# Shaping a minibinder for archaemetzincin

The target is archaemetzincin, from Archaea.

Target sequence: MTAQDTLRIFYEDEEVYEPIRRSLVSVYKLDTIKSGIMRPIKSAYNVKRGQYDATHLLSYLIRNKGGDVALWVVDEDIYYEGMNFVFGLASFGEGAILSRFRLNSIELIEKEAVHEIGHVLGLNHCPNRCVMHFSNSLLEAMEKPSELCESCKRRIKNLRDNVPML

Starting binder: MVFLIQYVEDEEENVRVEVYKEDGEFKLRALVDGKIRELIYLEDVEAAYKAFEEVARKYGLNPEDAIWFTR

The two are predicted to dock like this:
């Protein structure tokens, strides 16, 4: 698989852009494109829940992002049917949405962005102490490391190096 | 409580494979026409990935099309 080398970053609040960009470049060595403001579409809003449908927003991102992989950081709360909320939703090789609504610091937003893009690039959840560790709660997300473990670093390097080397 | 982790599906064939966490345990289920065909208990998240790839392909799905949840 050809490594996805370019990441488009969409946001609603510009304050998140530079911290997220720096973290993603540091962890993944991606070329990044500041792609501007993208606001959730009204048709994705569920009035009774006060939340946006995460699948709908992800589909919207995928249709509108172009050919590069993308991250969309939204300010609003998001859900998936049957769950009370999610922080984000990711599609391998396409992109991810990340809601900052429940994330209480820029550092936590950076950490979760690294997590989402890990999935977009092909990483699974990791059983080790790793930014890719599965979190059941905000507290667990806060306590996990901000960086990939050595195994996941090797996995990313392998994904980047091996698909073009047929 | 059930927390979805990843899934892949073919809506036209009505086939879906999910990994989820329920009561502290990782589980995988394969659904055909909304009915569970397989239910697998998993030791940890790494076992879940290996099973997910294998079972998704068994049901004609591409595990690379998976959608991932973050909570």
């Amino acid at each position: 698989m050809t490594a996805q080398d370019t990441l488009r970053i969409f946001y609603e609040d510009e304050e998140v852009y530079e911290p997220i960009r720096r973290s993603l470049v540091s962890v993944y060595k991606l070329d990044t494109i500041k792609s501007g403001i993208m606001r959730p579409i009204k048709s994705a809003y569920n009035v009774k829940r006060g939340q946006y449908d995460a699948t709908h927003l992800l589909s919207y991102l995928i249709r509108n992002k172009g050919g590069d992989v993308a991250l969309w950081v939204v300010d609003e709360d998001i859900y998936y049917e049957g769950m009370n909320f999610v922080f984000g939703l990711a599609s391998f090789g396409e992109g991810a949405i990340l809601s900052r609504f429940r994330l209480n610091s820029i550092e936590l937003i950076e950490k979760e962005a690294v997590h989402e893009i890990g999935h977009v690039l092909g990483l699974n959840h990791c059983p080790n102490r790793c930014v890719m560790h599965f979190s059941n709660s905000l507290l667990e997300a806060m306590e996990k490391p901000s960086e990939l473990c050595e195994s996941c670093k090797r996995r990313i390097k392998n994904l980047r190096d091996n698909v073009p080397m047929l | 409580m059930v927390f979805l982790i990843q899934y892949v599906e073919d809506e036209e064939e009505n086939v879906r494979v999910e990994v989820y966490k329920e009561d502290g345990e990782f589980k995988l289920r394969a659904l055909v026409d909304g009915k569970i065909r397989e239910l697998i208990y998993l030791e940890d998240v790494e076992a879940a990935y290996k099973a997910f790839e294998e079972v998704a392909r068994k049901y004609g799905l591409n595990p690379e099309d998976a959608i991932w949840f973050t909570r």

All structures and binding outcomes here are computed estimates, and none has been measured.

## The binder's strands and tail

Problem: Binder T70 lies in the fifth strand of a starting design with no reliable placement on the target. Is mutant T70R predicted to be better, worse or tied?

Solution: Worse, so the starting design stays. The mutant cannot be placed reliably either, leaving no contacts to explain the difference.

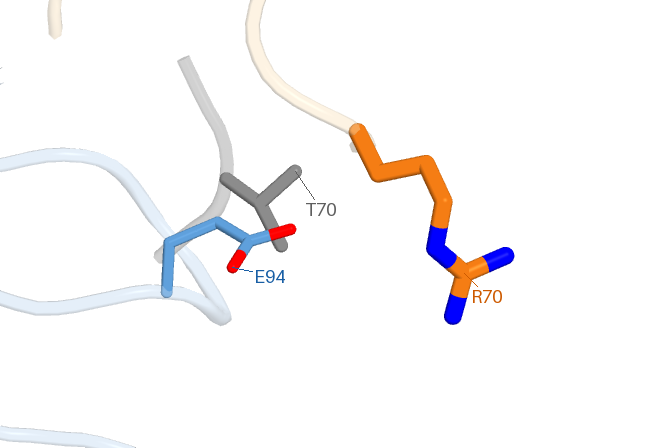
T70R near target E94, with the old binder laid onto the new pose, the old side chain gray, the new one orange and target residues blue. In every panel, a dashed line is a polar contact in that particular model; some don't hold up in repeat predictions, and the text doesn't count them.

Problem: Binder F3 and K21, in the first two strands, have no established partners. With F3H and K21F together, is binding predicted to tighten?

Solution: Yes, and this becomes the best design so far. A defined complex appears, with H3 against target N136 and F21 against target F134 and N136. An aromatic ring plausibly suits F134, but this mutant cannot separate the two replacements.

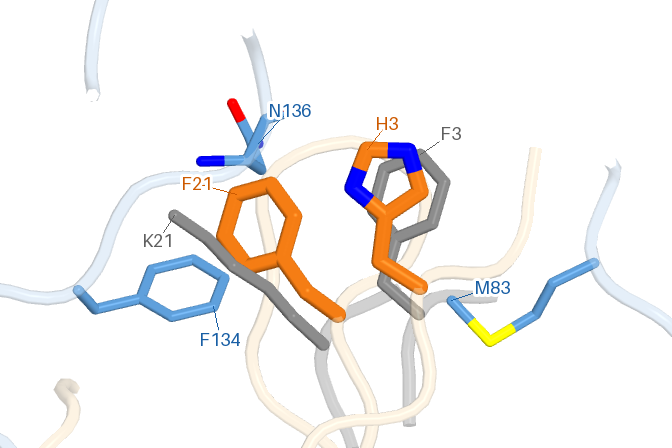
F3H and K21F with target M83, F134 and N136.

Problem: The binder's terminal R71 rests on target M83 and F85 and hydrogen-bonds to N84. What is the predicted consequence of R71L?

Solution: Enhanced binding, and we keep it. L71 lies against target F85 and makes a backbone hydrogen bond to S135. Leucine probably suits this greasy patch better than a charged side chain.

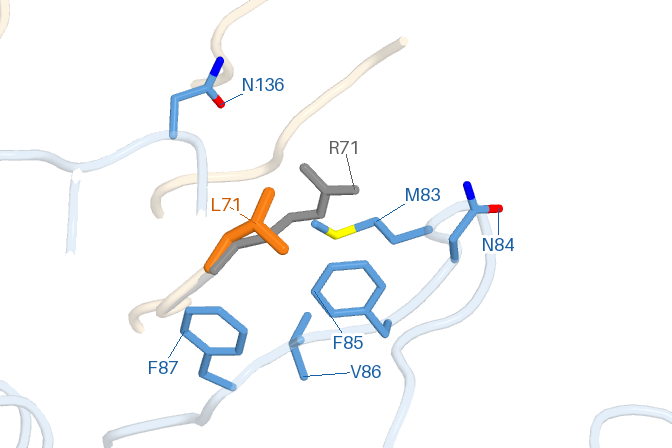
R71L with target M83, N84, F85 and N136.

## The helix and the sheet

Problem: Y49, on the binder's helix, touches target N124. Would Y49R improve the binder?

Solution: Probably not; it is predicted to be far worse and is dropped. The complex loses its defined arrangement, perhaps because a long, positive side chain is unwelcome here.

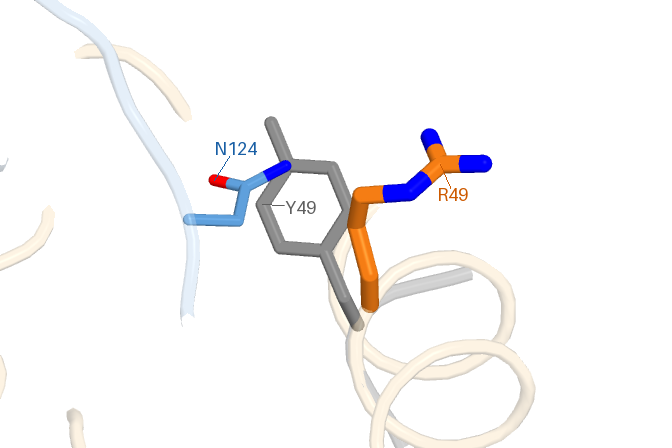
Y49R near target N124, with the mutant laid onto the earlier design's pose.

Problem: Binder L4, in the first strand, contacts target Y80 and M83. Is L4F predicted to be better, worse or tied?

Solution: About tied, so L4 stays. F4 meets the same partners, while binder H3, T70 and L71 pick up target M83, E116 and N136, respectively. Either hydrophobic side chain seems adequate.

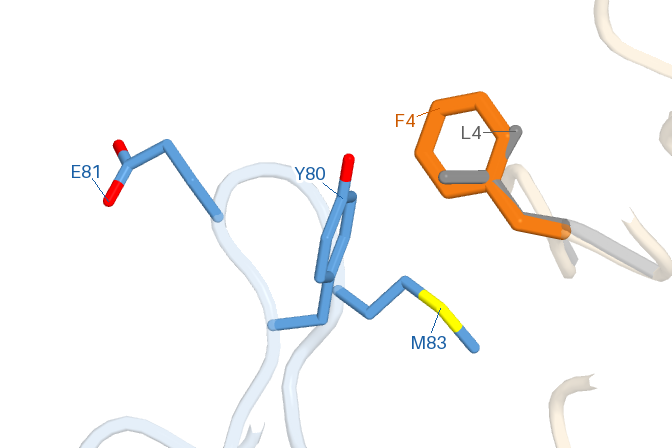
L4F with target Y80, E81 and M83.

Problem: Binder F21 contacts target F134 and N136, while A66, in a binder loop, only grazes target A90, S91 and F92. Is the F21L and A66L mutant expected to bind more tightly?

Solution: No; predicted binding is far weaker, and we keep neither. No dependable complex remains. Losing the ring or crowding the loop could be responsible, or both.

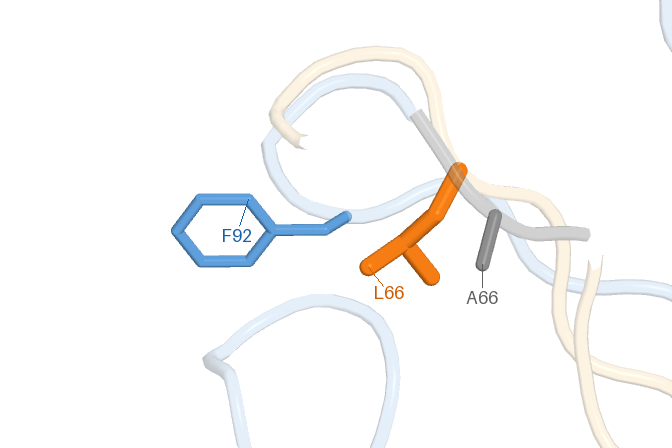
A66L with target F92.

Problem: Binder F69, in the fifth strand, touches target Y80, M83 and L89. What does F69V do to predicted binding?

Solution: It enhances binding, giving a new best design so far. V69 meets target M83, V86 and L89. Binder H3 gains target M83 and L71 gains M83 and N136, although L4 loses M83. Compact, strand-favoring valine may let its neighbors settle closer.

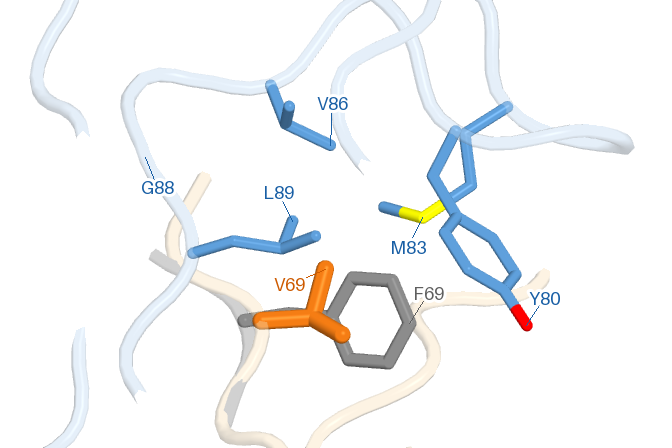
F69V with target Y80, M83, V86 and L89.

Problem: Binder F26, in the third strand, leans on target F134. Would F26Y help?

Solution: Probably not; the prediction is worse, so F26 stays. Y26 still touches target F134, so the contacts offer no explanation. The added hydroxyl may be costly to bury.

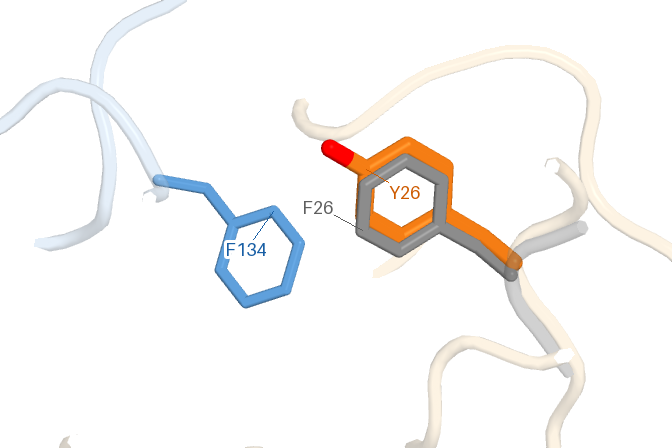
F26Y with target F134.

Problem: Binder L4 now touches target Y80, and binder Y49 touches target N124. Are L4F and Y49R together predicted to be better, worse or tied?

Solution: Far worse, and both are discarded. The binder has no convincing placement. Arginine is the likely cause, since Y49R alone did the same while L4F alone changed little.

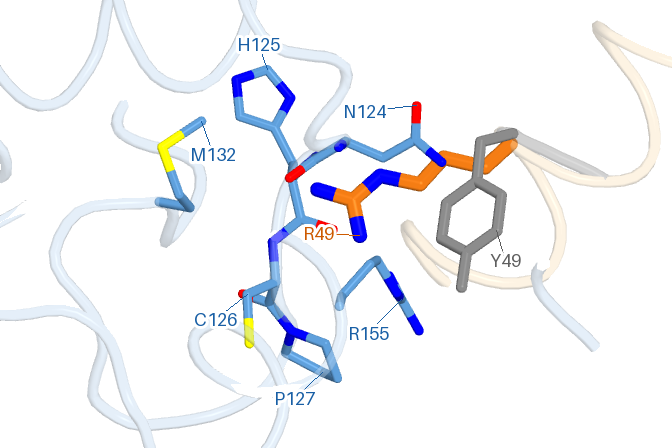
Y49R near target N124, H125 and R155, with the mutant laid onto the earlier design's pose.

## The side chains facing target Y80 and F134

Problem: Binder L4 rests against target Y80. Is L4G predicted to bind more tightly?

Solution: No, far more weakly, so leucine remains. G4 merely brushes target M83, and binder V69 takes up contact with target Y80. Since phenylalanine was tolerated, this position probably needs hydrophobic bulk; glycine may also loosen the strand.

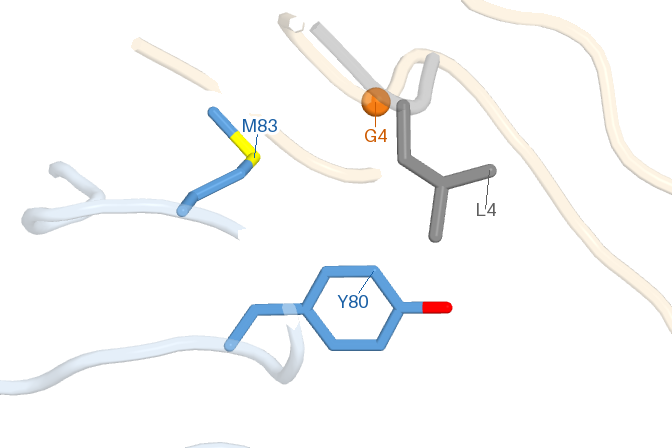
L4G with target Y80 and M83.

Problem: Binder F21 spans target F134 and N136. What is the expected effect of restoring the original lysine with F21K?

Solution: Reduced binding, so we keep F21. K21 reaches target F134 but not N136. This isolates a contribution from phenylalanine, whose broad face probably covers the patch better.

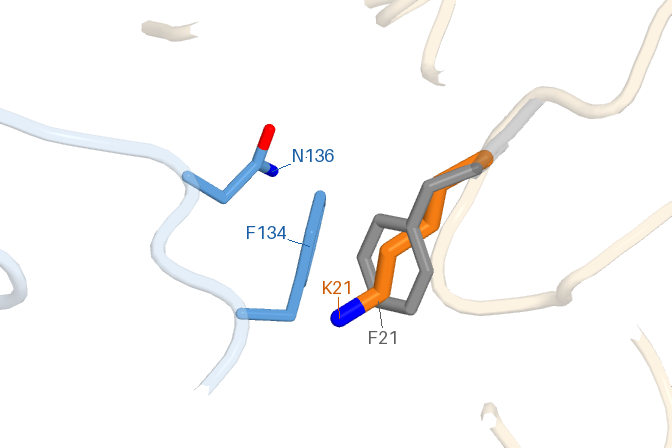
F21K with target F134 and N136.

Problem: Binder H3 contacts target M83, F134 and N136, hydrogen-bonding to the last. Would H3Y be an improvement?

Solution: Probably not; it is modelled as worse and set aside. Y3 retains only target N136, without the hydrogen bond. Histidine's smaller ring seems to position a polar atom where tyrosine cannot.

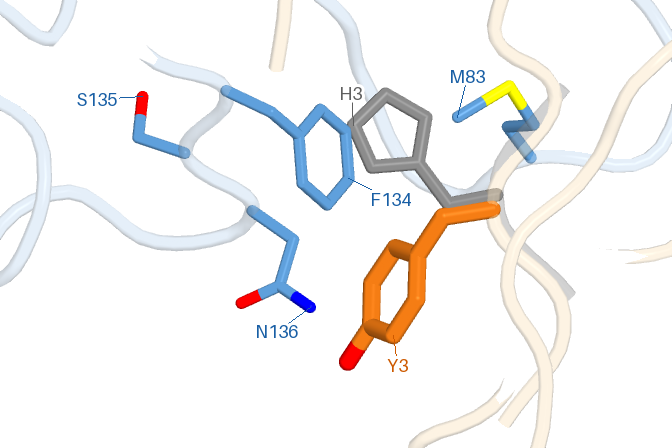
H3Y with target M83, F134 and N136.

## The helix and the C-terminal strand, with their neighbors

Problem: E46, on the binder's helix, touches target P127. Is E46D predicted to be better, worse or tied?

Solution: Roughly tied, so E46 stays. The shorter D46 only skims target H125 and P127, suggesting that this contact contributes little.

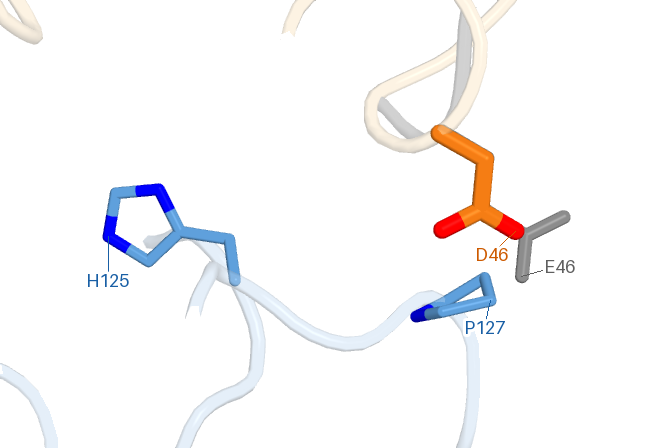
E46D with target H125 and P127.

Problem: Binder F21 contacts target F134 and N136, and binder L71 contacts target M83, F85 and N136. Do F21L and L71A together tighten predicted binding?

Solution: No, it weakens, and neither is kept. L21 holds both partners, but A71 touches only target V86, and binder V45 loses target H125 and P127. Reduced hydrophobic coverage is a plausible cause, though we cannot assign it to either replacement.

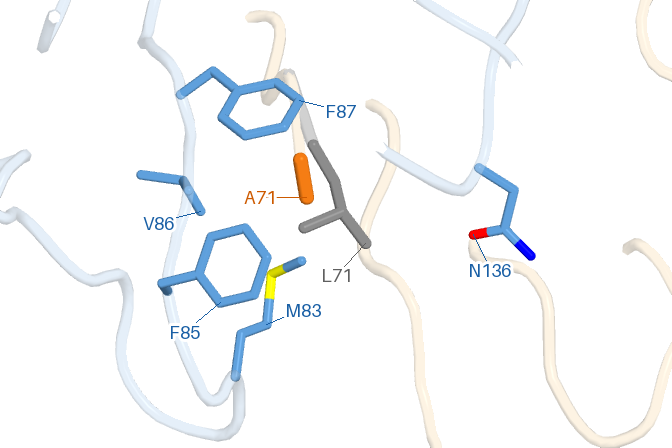
L71A with target M83, F85, V86 and N136.

Problem: Binder F26 touches target F134. Binder W68, in the fifth strand, forms a backbone hydrogen bond with target A90 and lies against H119, N124 and H125. What follows from F26L with W68L?

Solution: Greatly reduced binding is predicted, so both are dropped. L26 has no lasting partner. L68 keeps the backbone bond and touches target F92 and H119, but not N124 or H125. Other contacts shift, with binder H3, F21 and V45 each losing ground. Leucine may be too small at either site.

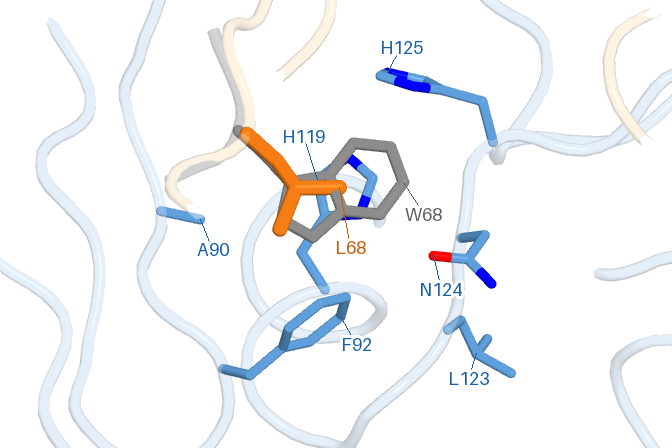
W68L with target A90, F92, H119, N124 and H125.

Problem: Binder W68 has that same backbone bond and those same partners. Would W68G alone make the binder better?

Solution: Probably not; it is predicted to be far worse, and tryptophan stays. G68 retains only the bond to target A90. Binder Y49 picks up target H125 as V45 loses it, among other shifts. Backbone pairing apparently cannot make up for the missing ring.

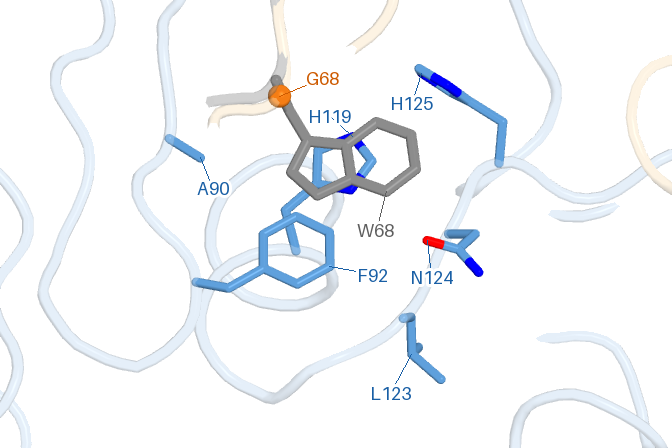
W68G with target A90, H119, N124 and H125.

Problem: Binder H3 touches target M83 and F134 and hydrogen-bonds to N136; binder V69 touches target M83, V86 and L89. Are H3W and V69T predicted to be better, worse or tied?

Solution: Far worse, so we keep neither. No trustworthy complex emerges. Tryptophan may be too bulky, or threonine too polar for its hydrophobic surroundings; the pair leaves this open.

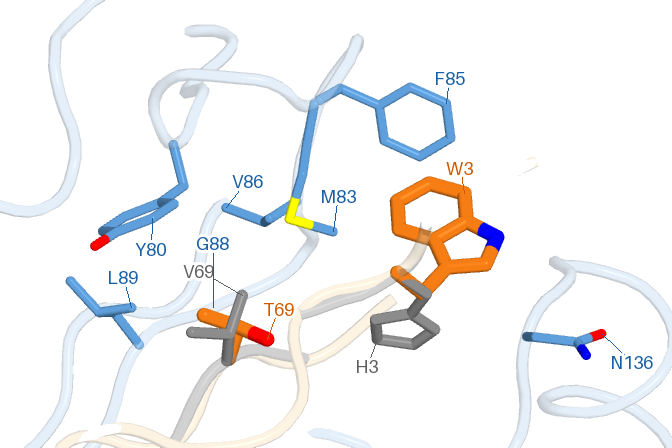
V69T and H3W with target M83, V86, L89 and N136.

Problem: Binder E46 sits against target P127. Is E46N expected to bind more tightly?

Solution: No, predicted binding is essentially unchanged, and E46 remains. N46 also meets target P127, so the negative charge appears dispensable.

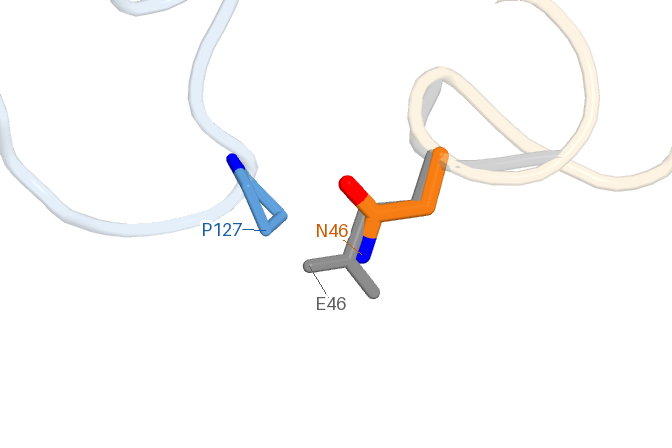
E46N with target P127.

Problem: Binder Y49 rests on target N124. What is the predicted consequence of Y49Q?

Solution: Enhanced binding, and it is carried forward. Q49 still touches target N124, while binder L71 loses target N136, so the contacts do not explain the gain. A neutral amide may suit this polar spot better than tyrosine's ring or arginine's charge.

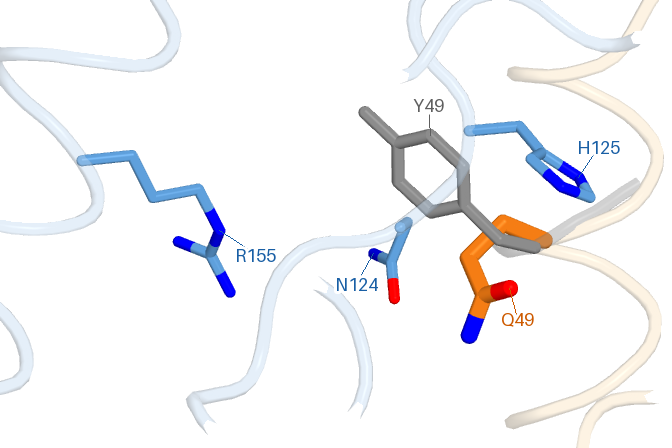
Y49Q with target N124, H125 and R155.

## The whole interface

The best design overall carries F3H, K21F, Y49Q, F69V and R71L. It is predicted to bind far better than the start, with a confidently modelled interface.

Final binder: MVHLIQYVEDEEENVRVEVYFEDGEFKLRALVDGKIRELIYLEDVEAAQKAFEEVARKYGLNPEDAIWVTL

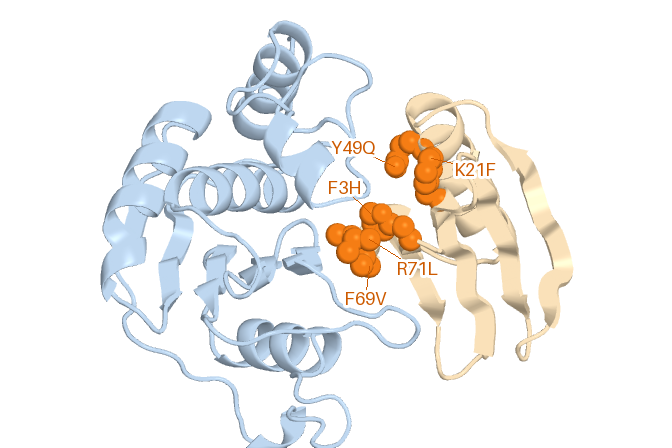
The final complex, with the target pale blue, the binder pale orange and side chains that differ from the start as orange spheres.

What does this target want? The predictions favor a binder strand paired with its own: binder W68 makes backbone hydrogen bonds with target A90, and T70 with target F87 and G88, while T70 also hydrogen-bonds to target E116. Along this stretch they favor a large aromatic at 68 against target H119, N124 and H125, compact valine at 69, and leucine at 71 against target M83 and F85.

Around target F134 and N136, they favor phenylalanine at binder positions 21 and 26 and a hydrogen-bonding histidine at 3. Binder position 4 needs hydrophobic bulk against target Y80, and 49 does best with neutral glutamine, while 46 accepts glutamate, aspartate or asparagine.

The predictions argue against glycine at binder positions 4 or 68, arginine at 49, lysine at 21, and tyrosine at 3 or 26.